# Mutating a nanobody against an acyl carrier protein

The target is an acyl carrier protein from Frisingicoccus sp. The site is mostly helical, with hydrophobic side chains lying among acidic ones.

Target sequence: MLERIKETIANTLAVDADIIKPETSLKEDLEADSLDFVELVMSLEDEFDVKIGEDDTAKIQTVQDIIDYLKAQGVEE

Starting nanobody: QVQLQESGGGLVQAGGSLRLSCAASGRTIIDYTMGWFRQAPGKEREFVTAIRMSDGRTNYADSVKGRFTISRDNAKNTAYLQMNSLKPEDTAVYYCAGINVNYLSFYGPGSYWGQGTQVTVSS

Folding the sequences together gives this model.
Amino acid sequence: MLERIKETIANTLAVDADIIKPETSLKEDLEADSLDFVELVMSLEDEFDVKIGEDDTAKIQTVQDIIDYLKAQGVEE
Amino acid sequence: QVQLQESGGGLVQAGGSLRLSCAASGRTIIDYTMGWFRQAPGKEREFVTAIRMSDGRTNYADSVKGRFTISRDNAKNTAYLQMNSLKPEDTAVYYCAGINVNYLSFYGPGSYWGQGTQVTVSS
């Protein structure tokens, strides 16, 4: 799961997957803005075949938040 | 404090075009990302497109790429959505939203939303 999340983030934000850790902040560490974030959400939905609703999207700040959400949706590790 | 007002919605036949406007008041929006979202009856609100007002960088949902074009006019404090080749599936209430660059999510703090404008595409 984590490696797929890292590759999705790396491709979407054009960053090195090796610097991405669970505690990595999308805004503070990777400098994502709202434009980057909407693209990332759509890429995650496609990669994992899930839907991320408005309330859940608003709670995502770090890579760990993405991991926690996907686990709650039943996505396998 | 930012107030957003959409205009340009209406009824159009499939294959037709509409242009939506989102005029901002209260402050200049040069440091904002402006977006268009839509909600069809019985469905969740979905992202359509956004533009960073400072540099014009854009993003589009796959369902509208090649048919919709977002643009900006910073002098008029306004964002525009040109919708071409409209399909019945494009029928929805279209919302303009703005978010300051200091915030990550349109659905979180720091965002402002218009009241919405109805777009209806008949077959």

Residues are numbered sequentially along each chain, not by an antibody scheme. Every complex here is a computed model, and every binding outcome is a prediction drawn from such models rather than a measurement.

At the start, the binder's CDR2 loop meets target Asp33, Leu35 and Glu39, while CDR3 covers target Phe37 and its surroundings. In the binder's framework, Phe47 rests on target Val38 and Met42, and Arg45 pairs with target Glu54. Each design mutates the parent sequence, meaning the best binder so far, and is compared with it.

## Design 1: Leu104→Trp, Ser105→Val

What follows from enlarging these neighbouring CDR3 residues?

Result: The design is predicted to bind far worse and is dropped. In the parent, Leu104 fits against target Leu26, Ala32 and Phe37, with Ser105 also on that ring. The mutant has no reliable placement. Tryptophan may be too bulky, but its effect cannot be separated from valine's.

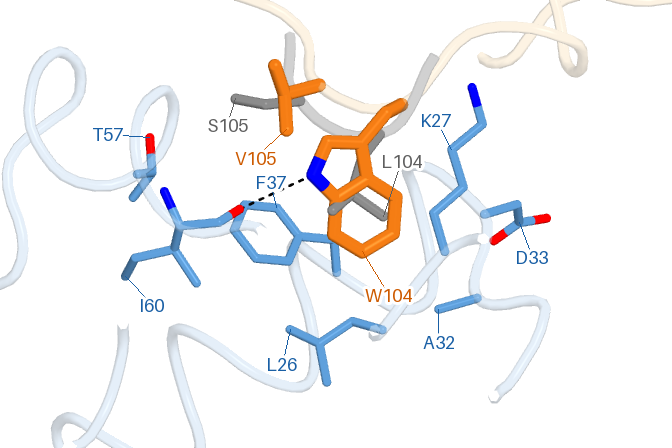
Leu104→Trp and Ser105→Val, with old side chains gray, new ones orange, and target residues including Leu26, Ala32 and Phe37 blue. Dashes in these pictures mark polar contacts in a single prediction; the text follows the consensus of the predictions, so the two can differ.

## Design 2: Arg57→Asn, Leu104→Phe

How does removing a CDR2 charge combine with adding a CDR3 ring?

Result: Computed binding goes down, so the parent sequence stays. Asn57 touches target Leu35 as arginine did, and binder Arg52 joins it. Phe104 keeps leucine's partners and adds target Lys27. These contacts do not explain the decline, though losing positive charge beside an acidic surface may contribute.

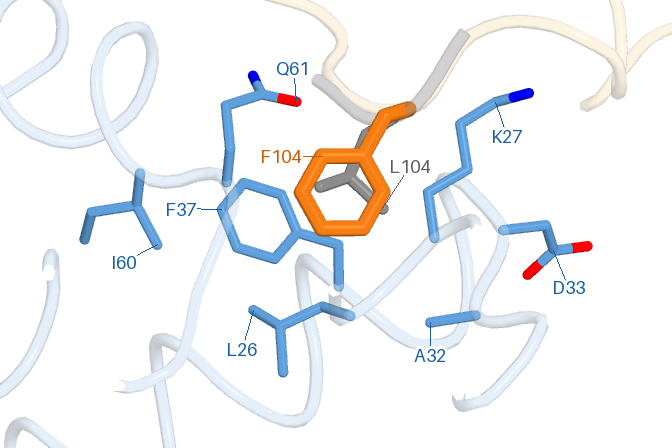
Leu104→Phe beside target Leu26, Lys27, Ala32 and Phe37.

## Design 3: Arg52→Tyr, Arg57→Trp, Val101→Tyr, Asn102→Phe

What do aromatic residues across CDR2 and CDR3 do?

Result: Much weaker binding is predicted, and the mutations are discarded. The parent's Arg52 forms a salt bridge with target Asp33, Arg57 lies on target Leu35, and Asn102 makes a backbone hydrogen bond to target Lys27; Val101 has no stable partner. The mutant cannot be placed with confidence, perhaps because bulky rings displace complementary charge.

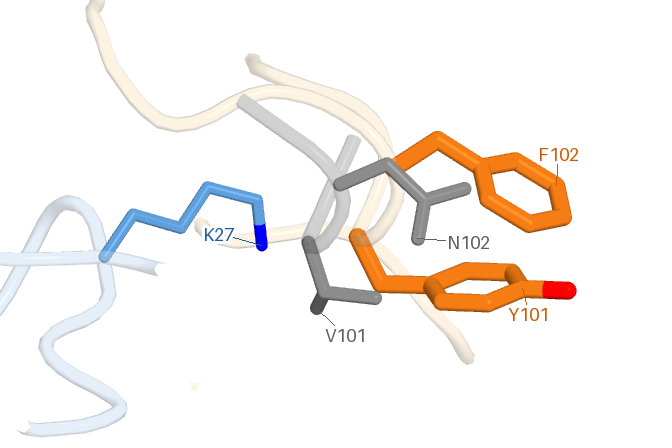
Asn102→Phe and Val101→Tyr overlaid on the parent's pose, near target Lys27.

## Design 4: Tyr107→Phe, Gly110→Asp

Does it matter if CDR3 loses a hydroxyl and gains an acid?

Result: Computed binding is essentially unchanged, and the parent sequence is retained. Phe107 keeps tyrosine's contact with target Glu54 but not target Thr57, and binder Phe106 leaves target Ser34. Position 110 has no lasting contact either way. The hydroxyl appears dispensable.

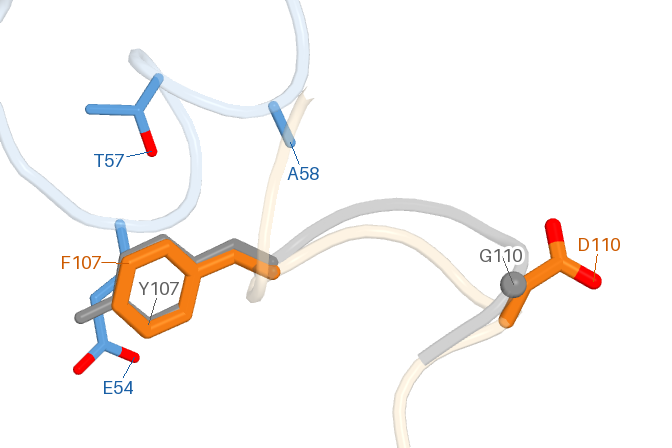
Tyr107→Phe and Gly110→Asp with target Glu54, Thr57 and Ala58.

## Design 5: Thr33→Val, Asn59→Ile

What happens when polar residues in CDR1 and CDR2 turn hydrophobic?

Result: This design is predicted to bind better and becomes the parent sequence. Binder Thr33 only grazes target Asp33 and Ser34, whereas valine settles on target Leu35. Ile59 gives up asparagine's hydrogen bond to target Glu39 but still touches that residue and target Leu35, and adds target Val38.

Elsewhere, binder Arg52 gains contact with target Leu35 and a salt bridge to target Asp36, while binder Tyr103 bonds backbone to backbone with target Ser34. Fuller burial of the hydrophobic helix face is a plausible cause, though neither mutation is tested alone.

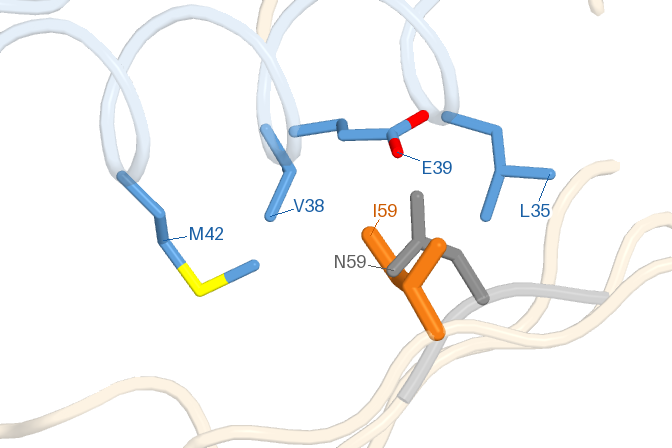
Asn59→Ile beside target Leu35, Val38, Glu39 and Met42.

## Design 6: Leu104→Phe, Tyr107→Lys

How does CDR3 fare with one ring added and another traded for a charge?

Result: Computed binding falls sharply, and neither mutation is kept. Phe104 adds target Lys27 and Asp33 to leucine's contacts. Lys107 stays on target Glu54, leaves target Thr57 and pairs with target Asp55. The backbone bond to target Ser34 moves from binder Tyr103 to Val101, and binder Ser105 slips from target Phe37 to Ala58. The loop may sit less well despite its new contacts.

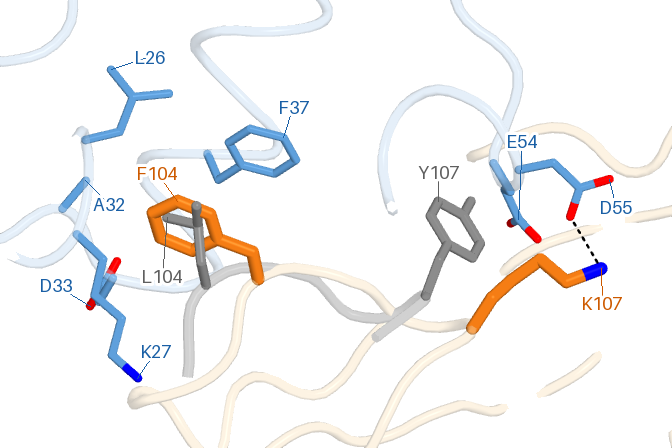
Leu104→Phe and Tyr107→Lys with target Lys27, Phe37, Glu54 and Asp55.

## Design 7: Val101→Ser, Asn102→Gln, Tyr107→Phe, Gly110→Tyr

What is the net effect of these changes along CDR3?

Result: Tighter binding is predicted, and all four mutations are carried forward. Where Val101 only brushes target Asp33, Ser101 rests against it and forms a main-chain hydrogen bond with target Ser34, which binder Val33 now also touches. Gln102 preserves the backbone bond to target Lys27, Phe107 keeps target Glu54 but loses Thr57, and position 110 still lacks a steady partner. The small serine may let the loop approach more closely, but the credit belongs to the set.

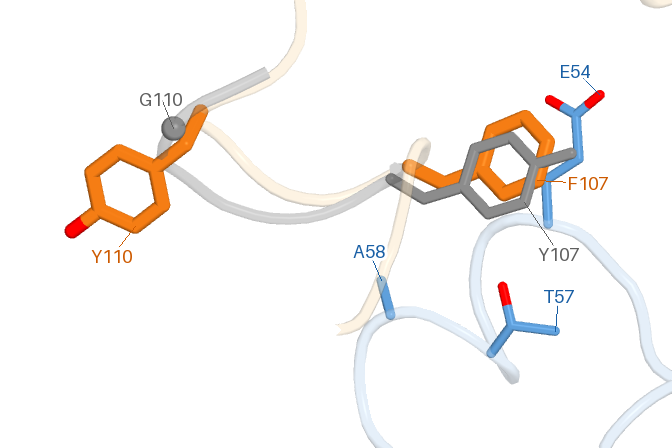
Tyr107→Phe and Gly110→Tyr with target Glu54, Thr57 and Ala58.

## Design 8: Ser101→Pro, Phe107→Tyr

What do a proline and a restored hydroxyl do to CDR3?

Result: The design is predicted to bind far more weakly, leaving the parent in place. Pro101 still touches target Asp33, but binder positions 101 and 103 lose their backbone bonds to target Ser34. Tyr107 adds target Thr57 and Ala58. Since the tyrosine–phenylalanine exchange looks neutral in design 4, proline's constrained backbone is the likelier cause.

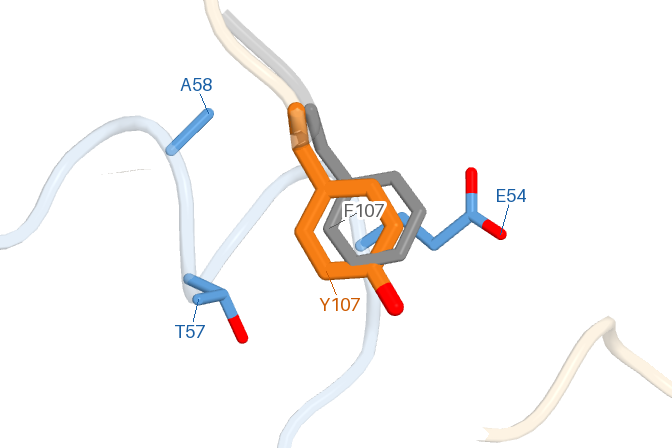
Phe107→Tyr beside target Glu54, Thr57 and Ala58.

## Design 9: Ile59→Val, Ser105→Thr, Phe107→Leu, Gly108→Ser

How do modest size changes in CDR2 and CDR3 add up?

Result: Computed binding goes down steeply, and the design is set aside. The shorter Val59 no longer reaches target Val38. Thr105 stays on target Phe37, Leu107 adds target Ala58, and Ser108 loses glycine's faint touch there. Binder Ser101 also releases target Asp33 and Ser34. Thinner packing and a loosened loop may both contribute.

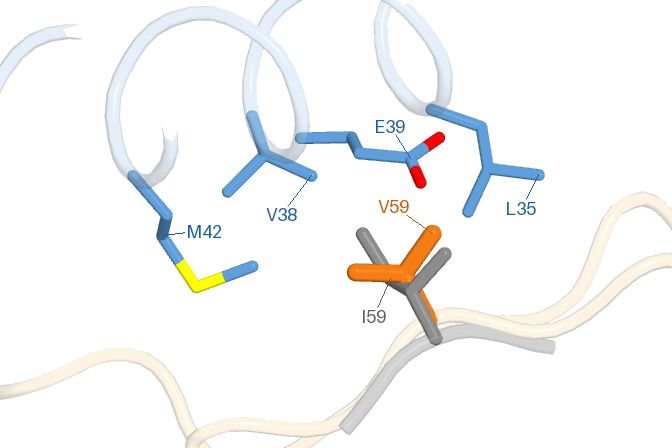
Ile59→Val with target Leu35, Val38, Glu39 and Met42.

## Design 10: Gln102→Tyr, Ser105→Tyr

What comes of placing two more tyrosines in CDR3?

Result: The mutant is predicted to bind worse and is not kept. Tyr102 retains the backbone bond to target Lys27 and now leans on that residue. Tyr105 keeps target Phe37, adds target Thr57 and Ala58, and hydrogen-bonds to the backbone of target Ile60. However, target Ser34 loses its contact with binder Val33 and its bond with binder Ser101, which may outweigh the gains.

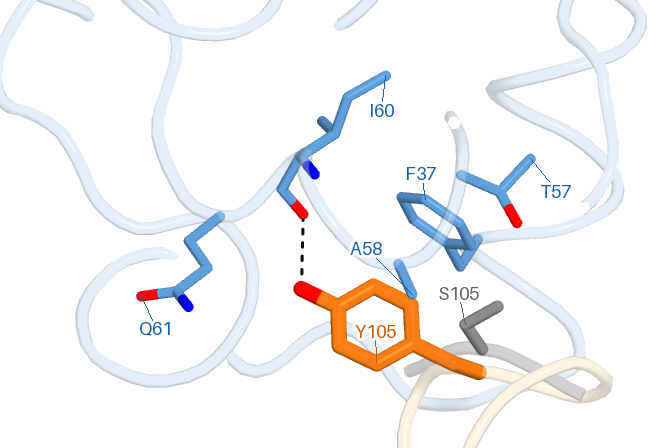
Ser105→Tyr among target Phe37, Thr57, Ala58 and Ile60.

## Design 11: Ile59→Phe, Ser101→Arg, Leu104→Asn, Phe106→Asn

What if two side chains grow while two hydrophobic CDR3 residues turn polar?

Result: Predicted binding is far worse, so the parent sequence stands. In the parent, Ile59 and Phe106 cover target Val38, Leu104 covers target Phe37, and Ser101 bonds to target Ser34. No dependable complex emerges for the mutant. Asparagine probably suits this hydrophobic patch poorly, and the larger residues may crowd it.

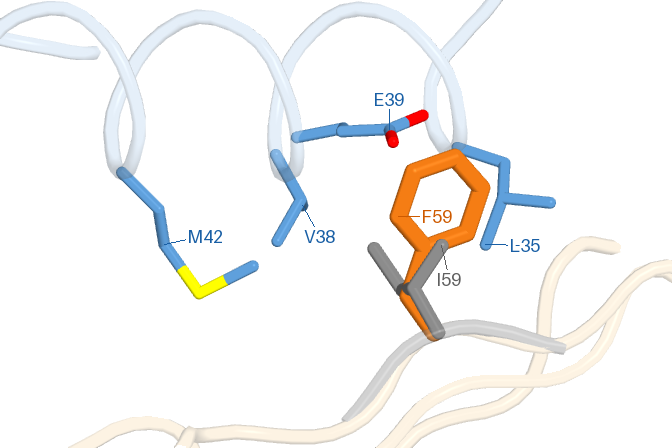
Ile59→Phe overlaid on the parent's pose, with target Leu35, Val38, Glu39 and Met42.

## Design 12: Val33→Ile, Leu104→Ile

How does isoleucine compare with its close relatives in CDR1 and CDR3?

Result: The design is predicted to bind more weakly and is dropped. Ile33 keeps target Leu35 but trades target Ser34 for Asp33, while Ile104 trades target Ala32 for Leu26. Binder Ser101 loses its hold on target Asp33 and Ser34. With hydrophobic character preserved, side-chain shape seems to matter.

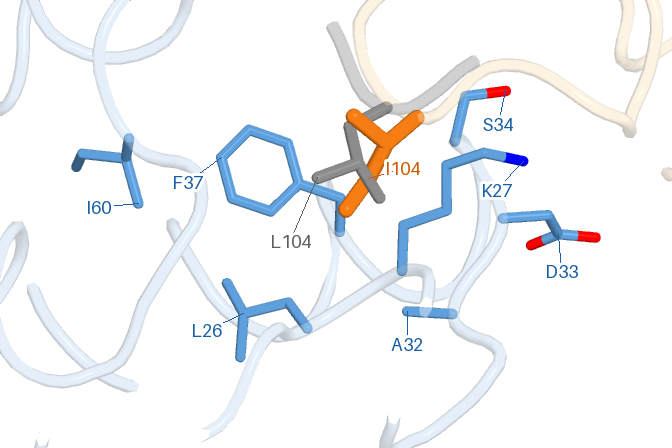
Leu104→Ile with target Leu26, Lys27, Ala32 and Phe37.

## Design 13: Thr58→Ser, Ser111→Gly

What does trimming one side chain each in CDR2 and CDR3 do?

Result: Computed binding goes up, and this becomes the parent sequence. Neither position contacts the target steadily, before or after. Yet binder Asn100, Ser101 and Tyr103 gain backbone hydrogen bonds to target Ser34. The effect seems indirect, perhaps through easier settling of the loops, and cannot be assigned to either mutation.

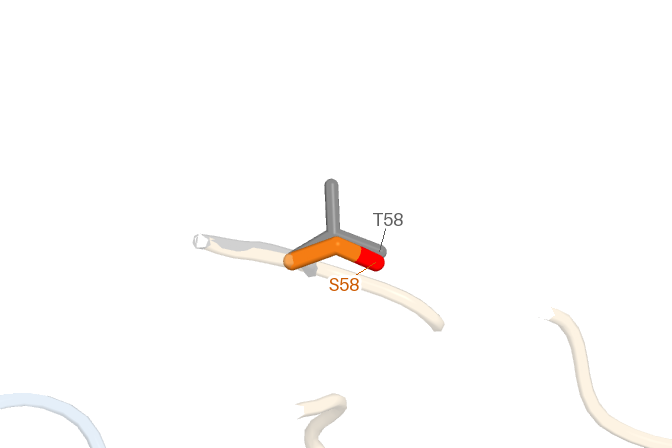
Thr58→Ser, with no target residue near enough to be drawn.

## Design 14: Val33→Ile, Ser101→Val, Gln102→Gly, Tyr110→Asp

How does a larger CDR1 residue work with this revised CDR3?

Result: Much weaker binding is predicted, and the parent is retained. The nanobody shifts on the target. Binder positions 33, 101 and 102, which together engage target Lys27, Ser34 and Leu35 in the parent, lose all steady contact, and position 110 still has none. Binder Arg52 also loses its bridge to target Asp36. Crowding near target Ser34 or glycine's flexibility could underlie the shift.

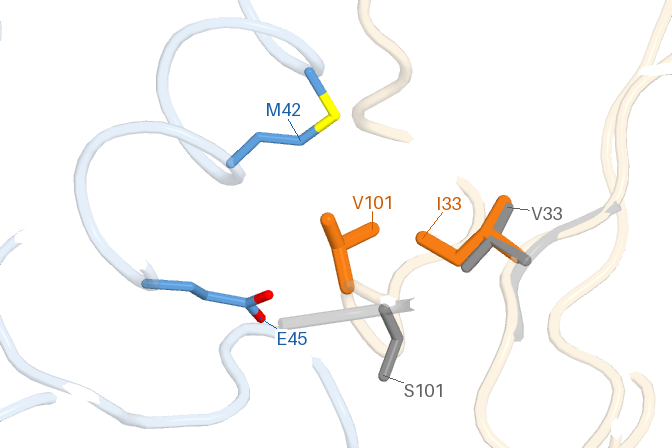
Val33→Ile and Ser101→Val, with the parent overlaid on the mutant's pose and target Met42 and Glu45 drawn.

## Design 15: Arg52→Lys, Ile59→Lys

How does an acidic target respond to lysines in CDR2?

Result: The design is predicted to bind worse, so neither lysine stays. Lys52 keeps the salt bridge to target Asp33 but loses target Asp36 and Leu35. Lys59 pairs with target Glu39 but gives up target Val38 and Met42. Binder Arg57 picks up target Asp33 and Asp36, while the bonds to target Ser34 gained in design 13 disappear. New charge pairs apparently cannot repay the lost packing and hydrogen bonds.

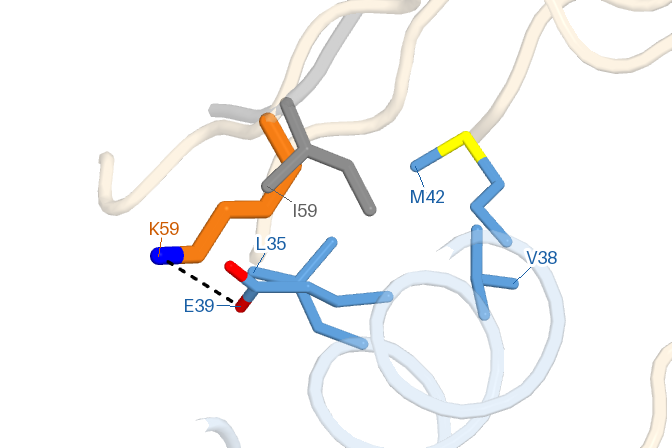
Ile59→Lys beside target Leu35, Val38, Glu39 and Met42.

## Design 16: Val33→Leu, Arg57→Tyr, Ser105→Leu, Phe107→Lys

What happens when leucines enter and a positive charge moves from CDR2 to CDR3?

Result: Computed binding drops heavily, and the design is discarded. In the parent, Val33 and Arg57 touch target Leu35, Arg57 pairs with target Glu39, Ser105 hydrogen-bonds to target Thr57, and Phe107 rests on target Glu54. The mutant's placement is too uncertain to read contacts from. Tyrosine cannot supply that salt bridge, nor leucine a hydroxyl, which may be part of the cost.

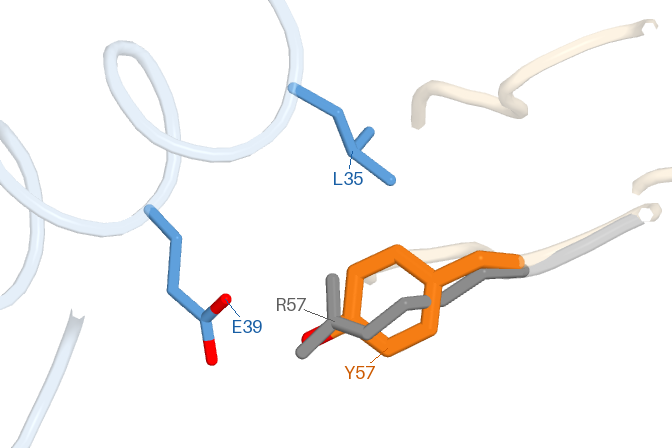
Arg57→Tyr overlaid on the parent's pose, with target Leu35 and Glu39.

## Design 17: Asp31→Asn, Val33→Ala, Arg57→Lys, Phe107→Tyr

What do chemically similar replacements across all three loops produce?

Result: This design is predicted to bind far worse, and the parent sequence remains. The parent's Asp31 has no stable partner, but Val33 meets target Ser34 and Leu35, Arg57 meets target Leu35 and Glu39, and Phe107 meets target Glu54. The mutant finds no convincing position. Alanine may be too short to cover target Leu35, though the cause is unresolved.

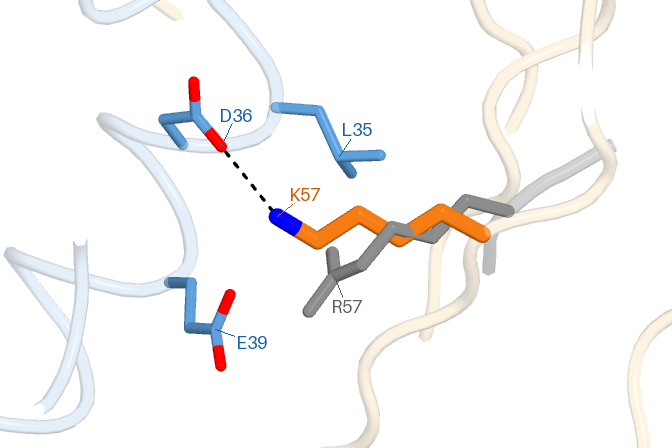
Arg57→Lys with target Leu35, Asp36 and Glu39.

## The resulting nanobody

Design 13 is the best overall and is predicted to bind far better than the start, with a confidently modelled interface. It carries Thr33→Val, Thr58→Ser, Asn59→Ile, Val101→Ser, Asn102→Gln, Tyr107→Phe, Gly110→Tyr and Ser111→Gly.

Final sequence: QVQLQESGGGLVQAGGSLRLSCAASGRTIIDYVMGWFRQAPGKEREFVTAIRMSDGRSIYADSVKGRFTISRDNAKNTAYLQMNSLKPEDTAVYYCAGINSQYLSFFGPYGYWGQGTQVTVSS

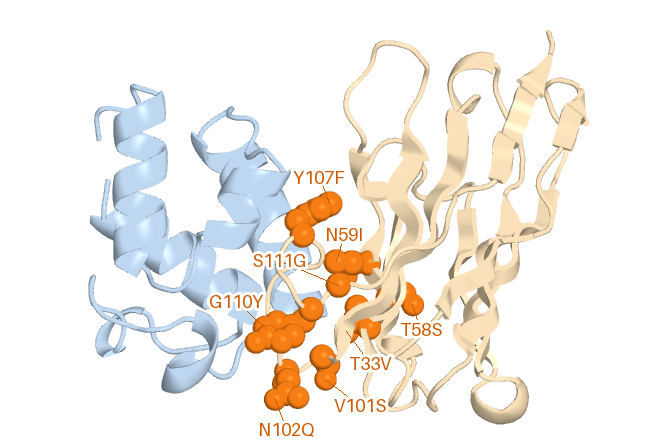
The whole final complex, with the target pale blue, the binder pale orange, and side chains that differ from the start as orange spheres.

## What this target wants from a binder

Because the mutations come in groups, preferences at single positions are inferences. The predictions favor closely fitted hydrophobic cover for target Leu35, Phe37, Val38 and Met42, supplied by binder Val33, Phe47, Ile59, Leu104 and Phe106. They also favor a CDR3 backbone that hydrogen-bonds to target Ser34, with a small serine at binder position 101. Every improvement adds bonding to that target residue.

Around this core, the preferred models keep binder Arg52 against target Asp33 and Asp36, binder Arg57 against target Glu39, and binder Arg45 against target Glu54. They retain a small polar residue at binder position 105 and an aromatic ring at 107.

The predictions disfavor designs that replace binder Leu104 or the CDR2 arginines, resize Val33 or Ile59, enlarge Ser101 or Ser105, or put lysine at 59 or 107. Extra rings and salt bridges bring no computed advantage when they come with a disturbed fit around target Ser34.